A methionine on one of the target's strands lies at the heart of this site, where two phenylalanines of the starting binder meet it. The target is a ubiquitin-like domain-containing protein from an unclassified Amoebophrya, and the binder is a helical miniprotein of 63 residues. All structures and changes in binding described here are predictions, not measurements.

Target sequence: MPPKEAKVHPAAVPPLVVFVINAKTGATVWAEISTKVLVARLKRVVELQTGIPPKDMMLVNKGEALIDDKLIGDSRIDPFSTIMMLDGRDIPENPGGDEEAAAEEKK

Starting binder: QEPYLYKIKKDLFIRFLKEGMSLEEVRKAFREAYKELGVSEERAEKDLKNFEKDLEFAKRFLQ

Predicted structure:
Amino acid sequence: MPPKEAKVHPAAVPPLVVFVINAKTGATVWAEISTKVLVARLKRVVELQTGIPPKDMMLVNKGEALIDDKLIGDSRIDPFSTIMMLDGRDIPENPGGDEEAAAEEKK
Amino acid sequence: QEPYLYKIKKDLFIRFLKEGMSLEEVRKAFREAYKELGVSEERAEKDLKNFEKDLEFAKRFLQ
């Protein structure tokens, strides 16, 4: 714990620290992310640690999915928050045709 | 300190989603963990509300 008495110059906005947790596996990613980058950038950071492609990844914060094209700083993410990650590959969408469409389109 | 809070949330996520832990049990465990860390009841309740929203979102997403 070095003393920092020489000078104090915190001029820039510090990055956010977030904890991204895979809801299925419990795997956790610690990320420091600039508020001046997009959510898509955070998904790339998570991809490097998990191997889950961003297109299959949904990040949830305060009960809402984060939007790829929004800045981190505009996404209502608190410092040290826990962001839940859901993997869309775990949900069968077309198990052999249009069964989901048929069920939805019923009378 | 932050690793401890996050580990508790991680454990409760898994227990809720995979082991069928009830929301009542989640709330109780969440409050006890926050109290043990000295977090005020007001902050704990606010954070728990957001956590519950995340749990409900995940449950609907995974069906």
């Amino acid at each position: 714990m070095p003393p920092k008495e020489a000078k104090v110059h915190p001029a820039a906005v510090p990055p956010l620290v977030v904890f991204v947790i895979n809801a299925k596996t419990g795997a956790t990613v610690w990320a420091e992310i600039s508020t001046k980058v997009l959510v898509a950038r955070l998904k790339r950071v998570v991809e490097l640690q998990t191997g889950i492609p961003p297109k299959d990844m949904m990040l949830v914060n305060k009960g809402e999915a984060l939007i790829d094209d929004k800045l981190i700083g505009d996404s209502r993410i608190d410092p040290f928050s826990t962001i839940m990650m859901l993997d869309g590959r775990d949900i069968p969408e077309n198990p052999g045709g249009d069964e989901e469409a048929a069920a939805e389109e019923k009378k | 300190q932050e690793p401890y809070l996050y580990k508790i949330k991680k454990d409760l996520f898994i227990r809720f989603l995979k082991e069928g832990m009830s929301l009542e049990e989640v709330r109780k465990a969440f409050r006890e963990a926050y109290k043990e860390l000295g977090v005020s009841e007001e902050r704990a309740e606010k954070d728990l509300k957001n956590f519950e929203k995340d749990l409900e979102f995940a449950k609907r997403f995974l069906q």

That methionine is the target's M58. The binder's third helix covers it, along with the target's V60, L86 and K62 loop, while the first helix runs across the target's F19, I21 and T82 toward K24. Each variant is built on the incumbent, the best design so far, and compared with it. Mutations always refer to the binder.

The first variant combines K18->L, F57->I and F61->L. K18 hydrogen-bonds to the backbone of the target's K24, and both phenylalanines rest on the target's M58 and L86. Computed binding goes down sharply, and no reliable pose emerges. Losing a hydrogen bond while shrinking two hydrophobic side chains may be too much at once, but the mutations cannot be judged separately.

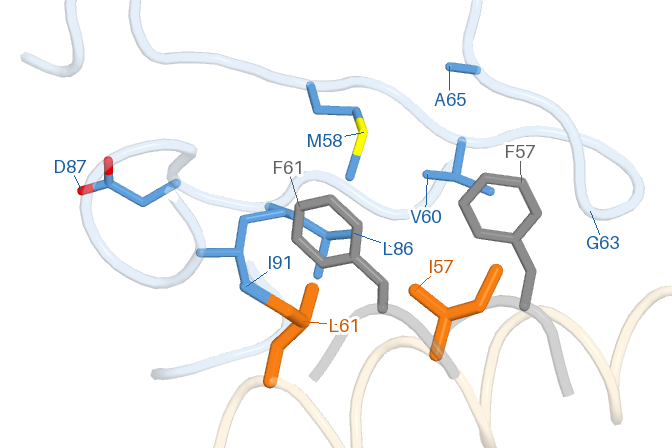
F57->I and F61->L near the target's M58, V60 and L86, with old side chains in gray, new ones in orange and target residues in blue. Here and below, any dashes link polar atoms that lie close in one sampled model; some don't hold up in repeat predictions, and the text doesn't count them.

K53->L replaces a third-helix lysine that lies against the target's K62. Computed binding is about the same, and the incumbent stays. Leucine makes the same contact, which suggests that the lysine's carbon chain matters more here than its charge.

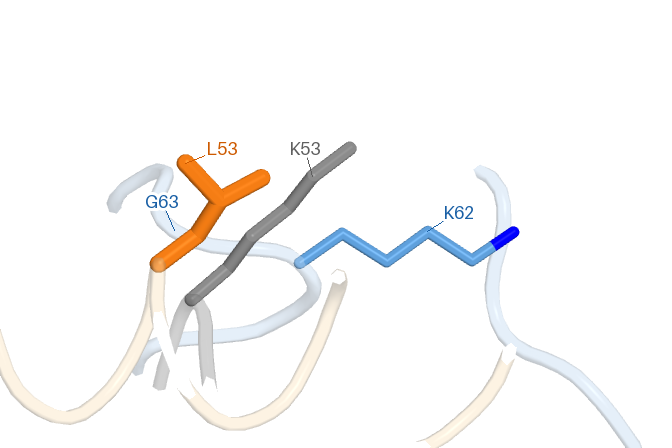
K53->L beside the target's K62 and G63.

Next come E2->F, K18->E and F61->D. E2, in the binder's opening loop, touches the target's F80, K18 holds the K24 backbone, and F61 covers M58, L86, G88 and I91 of the target. This variant ranks far lower and cannot be placed with confidence. Aspartate on a hydrophobic patch is a plausible cause, as is glutamate's inability to donate lysine's hydrogen bond.

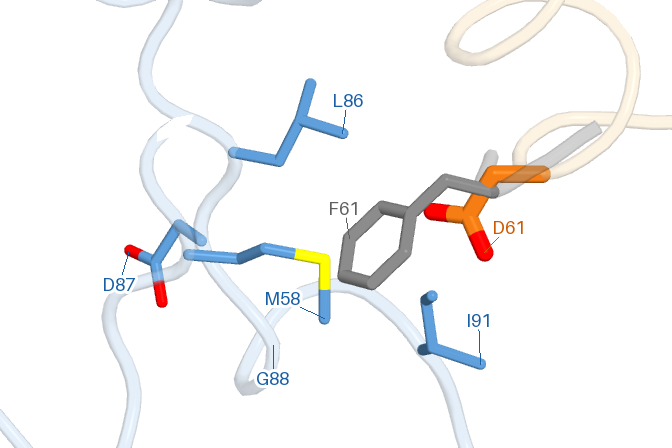
F61->D, overlaid on the earlier design's pose, near the target's M58, L86 and I91.

A58->V enlarges a third-helix alanine that sits on the target's M84 and L86. The ranking hardly moves, so the alanine remains. Valine also reaches the target's A23, and binder K10 gains a hydrogen bond to T28, but the first helix gives up its contacts from K9 to T82 and from I14 to G26. Gains and losses may cancel.

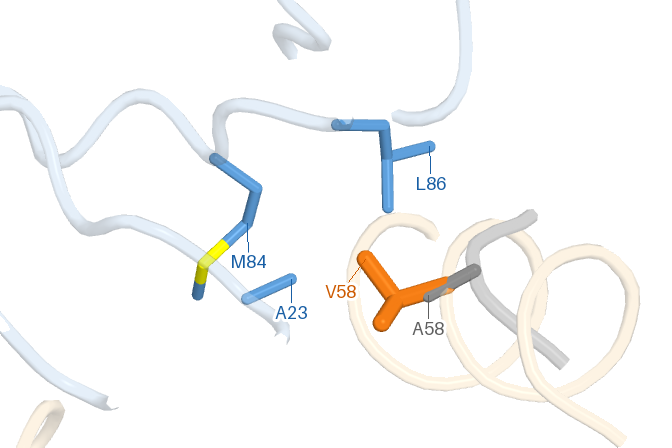
A58->V among the target's A23, M84 and L86.

K18->H and D54->E alter two side chains that hydrogen-bond to the target's backbone, K18 at K24 and D54 at K62 and G63. The result is expected to be a weaker binder, and its pose is uncertain. Such bonds depend on reach, so either a shorter donor or a longer acceptor could miss its partner.

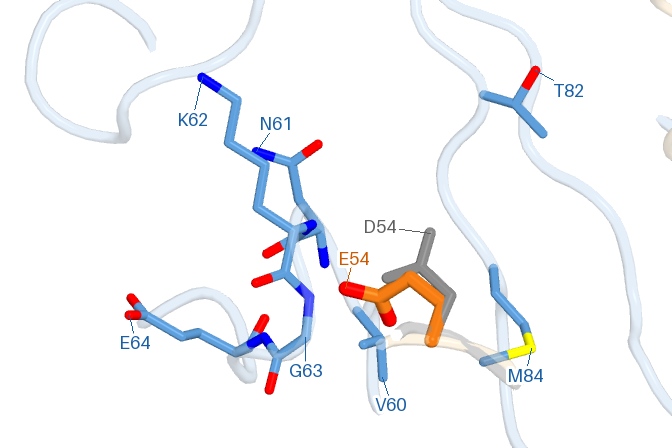
D54->E, overlaid on the earlier design's pose, beside the target's K62 and G63.

E2->I and F61->P replace the glutamate on the target's F80 and the ring on its M58 and L86. Together they are predicted to diminish binding greatly, leaving no trustworthy pose. Proline is the likelier culprit, since it offers little surface and lacks the backbone hydrogen that a helix needs, though it is not tested alone.

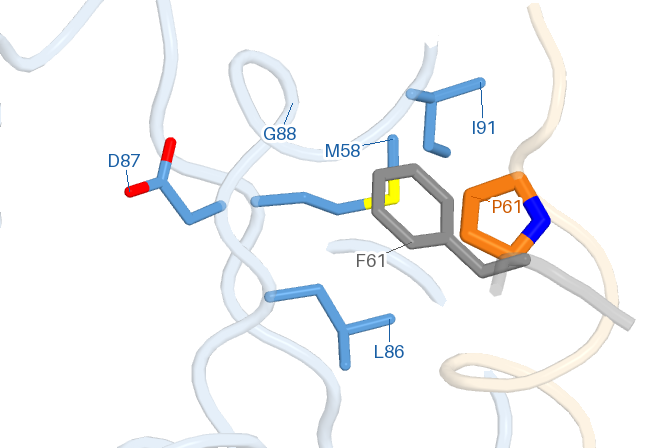
F61->P, overlaid on the earlier design's pose, near the target's M58, L86 and I91.

Y6->E changes a first-helix tyrosine that spreads over the target's F19, I21 and T28. Computed binding goes down, and the binder's placement becomes unclear. As the only mutation, it carries the loss, probably because this largely nonpolar surface suits a broad ring better than a carboxylate that prefers water.

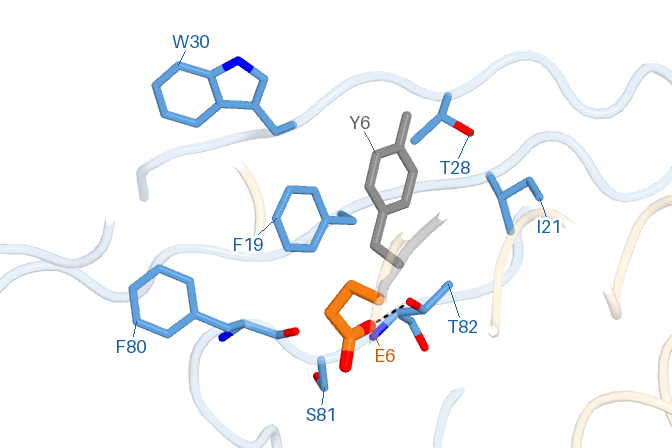
Y6->E facing the target's F19, I21 and T28.

N50->D puts a negative charge on a third-helix residue that only grazes the target's K62. The variant ranks about level with the incumbent and is not kept. Aspartate settles against K62 but forms no salt bridge, so the opposite charges seem to gain little from being close.

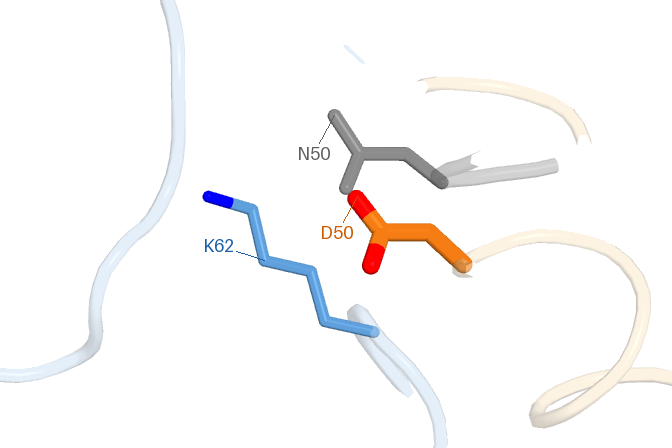
N50->D next to the target's K62.

E2->T, Y6->S and K9->N shorten side chains that touch, respectively, the target's F80, its patch around F19, and its T82. The variant ranks lower, with no dependable pose. Removing the tyrosine ring could be enough to explain this, given Y6->E, although the other mutations may contribute.

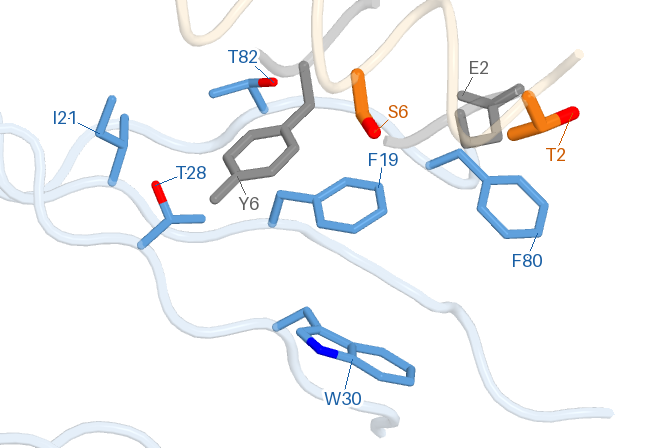
Y6->S and E2->T near the target's F19, I21, T28 and F80.

The following variant carries K10->L, D54->I and F61->Y. K10 lies on the target's I21 and hydrogen-bonds to its G26 backbone, D54 grips the K62 loop, and F61 covers M58. Computed binding falls steeply, and no pose is convincing. Neither leucine nor isoleucine can hydrogen-bond through its side chain, a likely cost, while the effect of tyrosine's hydroxyl remains unknown.

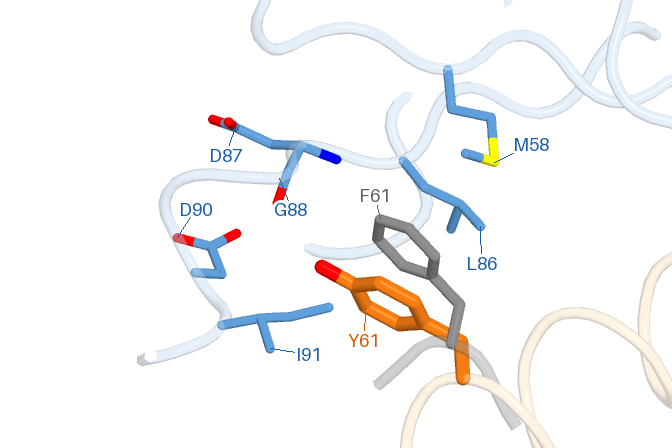
F61->Y, overlaid on the earlier design's pose, near the target's M58, L86 and I91.

L17->V shortens a first-helix leucine that touches the target's A23. This is expected to be a weaker binder, and the model cannot settle on a pose. Valine has less reach and, being branched close to the backbone, suits a helix less well; either could matter.

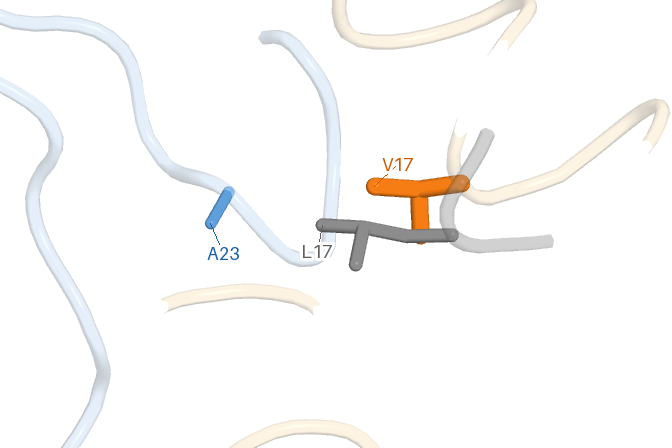
L17->V opposite the target's A23.

P3->I, I14->M and A58->V arrive together. P3 has no lasting contact with the target, I14 rests on its G26, and A58 sits on its M84 and L86. The modelled interface improves, and this variant becomes the incumbent. I3 now reaches the target's W30, M14 and V58 keep their predecessors' partners, and binder L62 comes onto L86. Added hydrophobic contact is a reasonable explanation. Since A58->V alone changed little, the gain probably needs at least one of the other mutations.

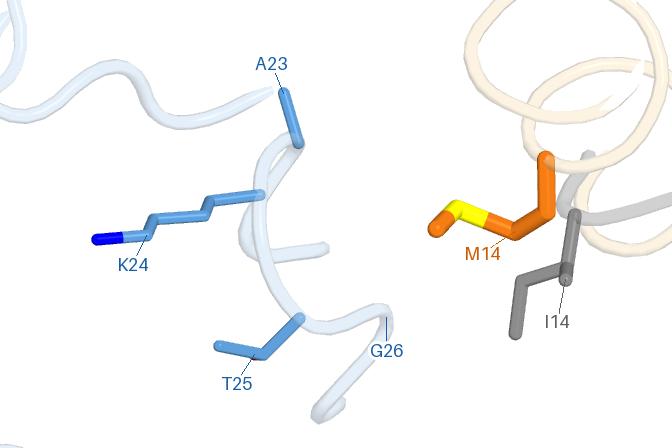
I14->M beside the target's loop from A23 to G26.

K9->H changes the first-helix lysine that leans on the target's T82. The mutation is predicted to boost binding and is carried forward. Histidine keeps that contact and adds a hydrogen bond to T82, plausibly because its compact ring holds a nitrogen in a suitable place. Nearby, binder I3 shifts from the target's W30 to F80, and Y6 loses touch with I21.

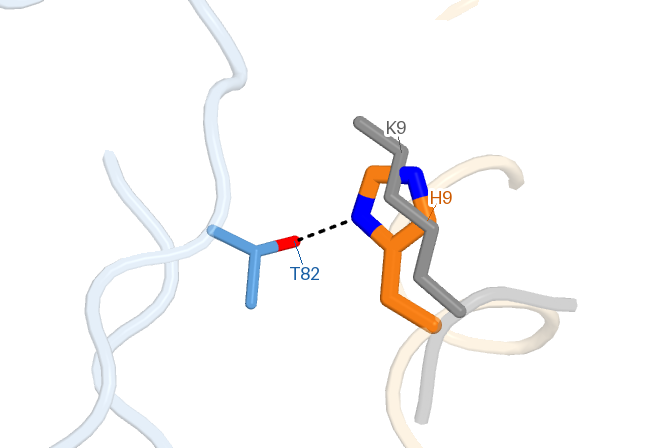
K9->H beside the target's T82.

E2->T, L17->H and N50->Q are tried on this incumbent, in which E2 touches the target's F80, L17 only brushes A23, and N50 lies against K62. The modelled interface deteriorates. T2 hardly reaches F80, H17 finds no stable partner, and Q50 stays on K62. These modest changes do not single out a cause.

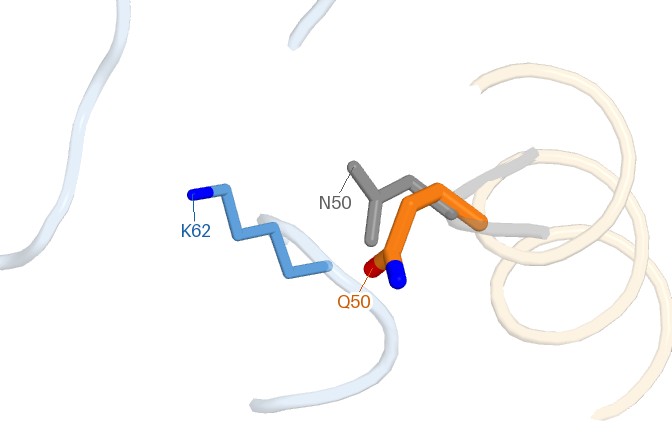
N50->Q next to the target's K62.

E2->D, N50->D and F61->D place aspartates at positions touching the target's F80, its K62, and its M58, L86 and I91, respectively. Computed binding drops a long way. D2 stays on F80, D50 forms a salt bridge with K62, and binder K10 gains a hydrogen bond to T28, but D61 retains only L86. Exchanging hydrophobic cover for a charge probably outweighs the new polar contacts, in keeping with the earlier variant containing F61->D.

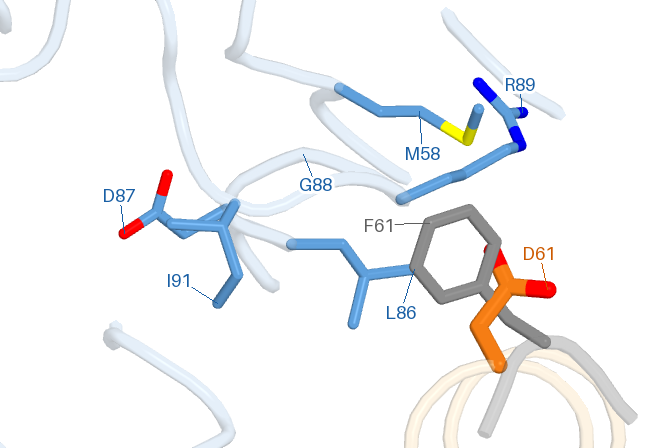
F61->D near the target's M58, L86 and I91.

F57->R replaces the ring that spans the target's M58, V60, G63, E64 and L86. The variant is expected to be a much weaker binder. Arginine keeps V60 and hydrogen-bonds to the G63 backbone, but leaves the other partners. Binder I3 also slips off F80, and K10 loses packing on G26 while bonding to T28. A flexible, charged chain appears to be a poor substitute for a ring on this hydrophobic surface.

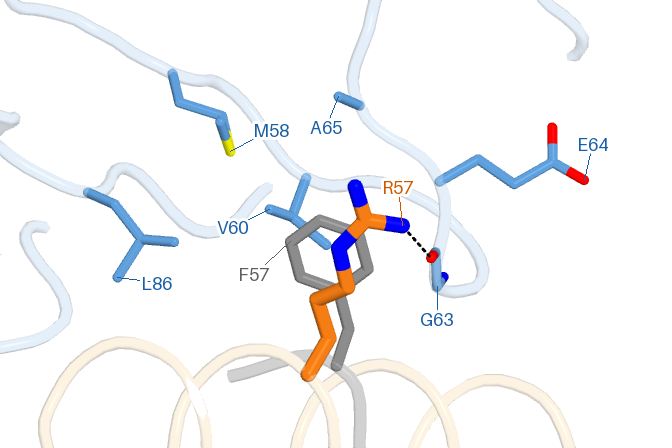
F57->R among the target's M58, V60, G63 and L86.

E2->H and F61->L again change the residue on the target's F80 and the ring on its M58, L86 and I91. Computed binding goes up, and both mutations enter the incumbent. H2 makes no persistent contact, while L61 keeps M58 and meets the target's P95; binder F57 lets go of L86. Leucine may preserve the nonpolar cover while fitting the target's tail better, but neither mutation is isolated. F61->L also appeared in the first variant, so that loss probably reflects its companions or the earlier background.

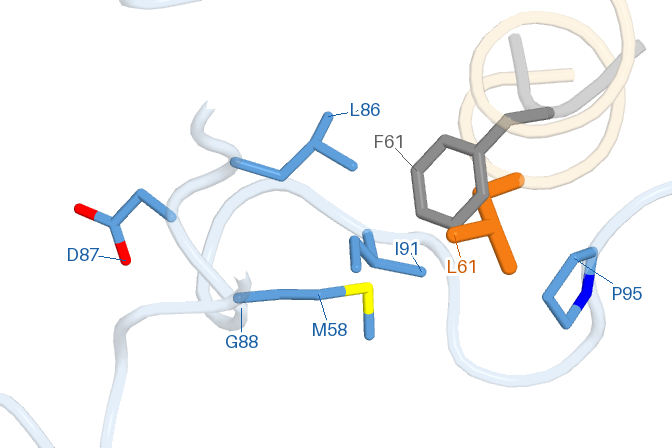
F61->L near the target's M58, L86 and P95.

H9->R and F16->Y change the histidine bonded to the target's T82 and a first-helix phenylalanine with no regular target contact. The variant ranks lower and is set aside. R9 still bonds to T82 and adds the F80 backbone, Y16 stays off the target, and binder H2 and Y6 gain contacts. The contacts therefore do not explain the loss. Arginine's flexibility or an effect of tyrosine on the binder's fold are possibilities.

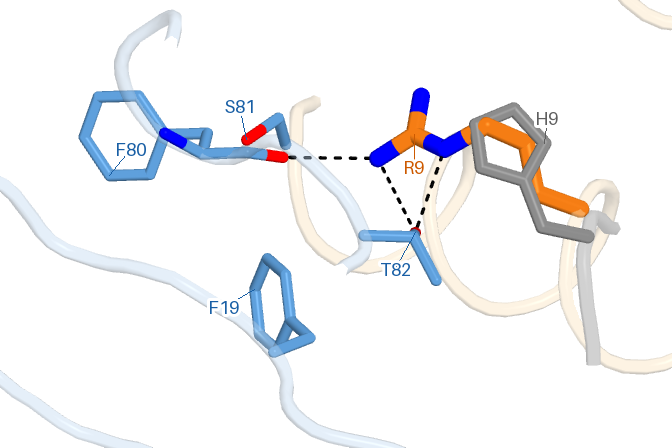
H9->R near the target's F80 and T82.

The best design overall carries E2->H, P3->I, K9->H, I14->M, A58->V and F61->L. It ranks far higher than the start, and its interface is predicted with confidence.

Final binder: QHIYLYKIHKDLFMRFLKEGMSLEEVRKAFREAYKELGVSEERAEKDLKNFEKDLEFVKRLLQ

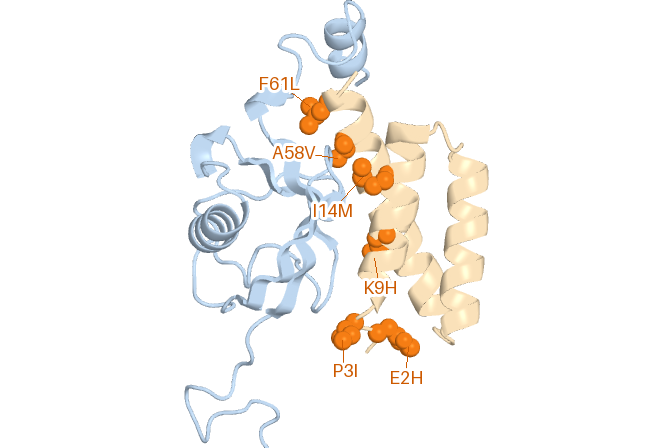
The final complex, with the target in pale blue, the binder in pale orange and side chains that differ from the start as orange spheres.

For this target, the predictions favor a hydrophobic third-helix face: phenylalanine at binder position 57 over the target's M58 and V60, a nonpolar residue such as leucine at 61, and V58 and L62 on the target's L86. On the first helix they favor tyrosine at 6 over the target's F19, histidine at 9 bonded to T82, and leucine over valine at 17. The binder's I3 and M14 belong to a favored combination, while F13 covers the target's A23 and M84 but is never varied.

The binder's K10, K18 and D54 bond to the target's loop backbones and seem worth keeping, although they are only ever changed alongside other residues. Positions 50 and 53, beside the target's K62, tolerate some substitution. The predictions argue against glutamate at 6, arginine at 57 and probably aspartate or proline at 61, and against giving up hydrophobic cover for an extra hydrogen bond or salt bridge.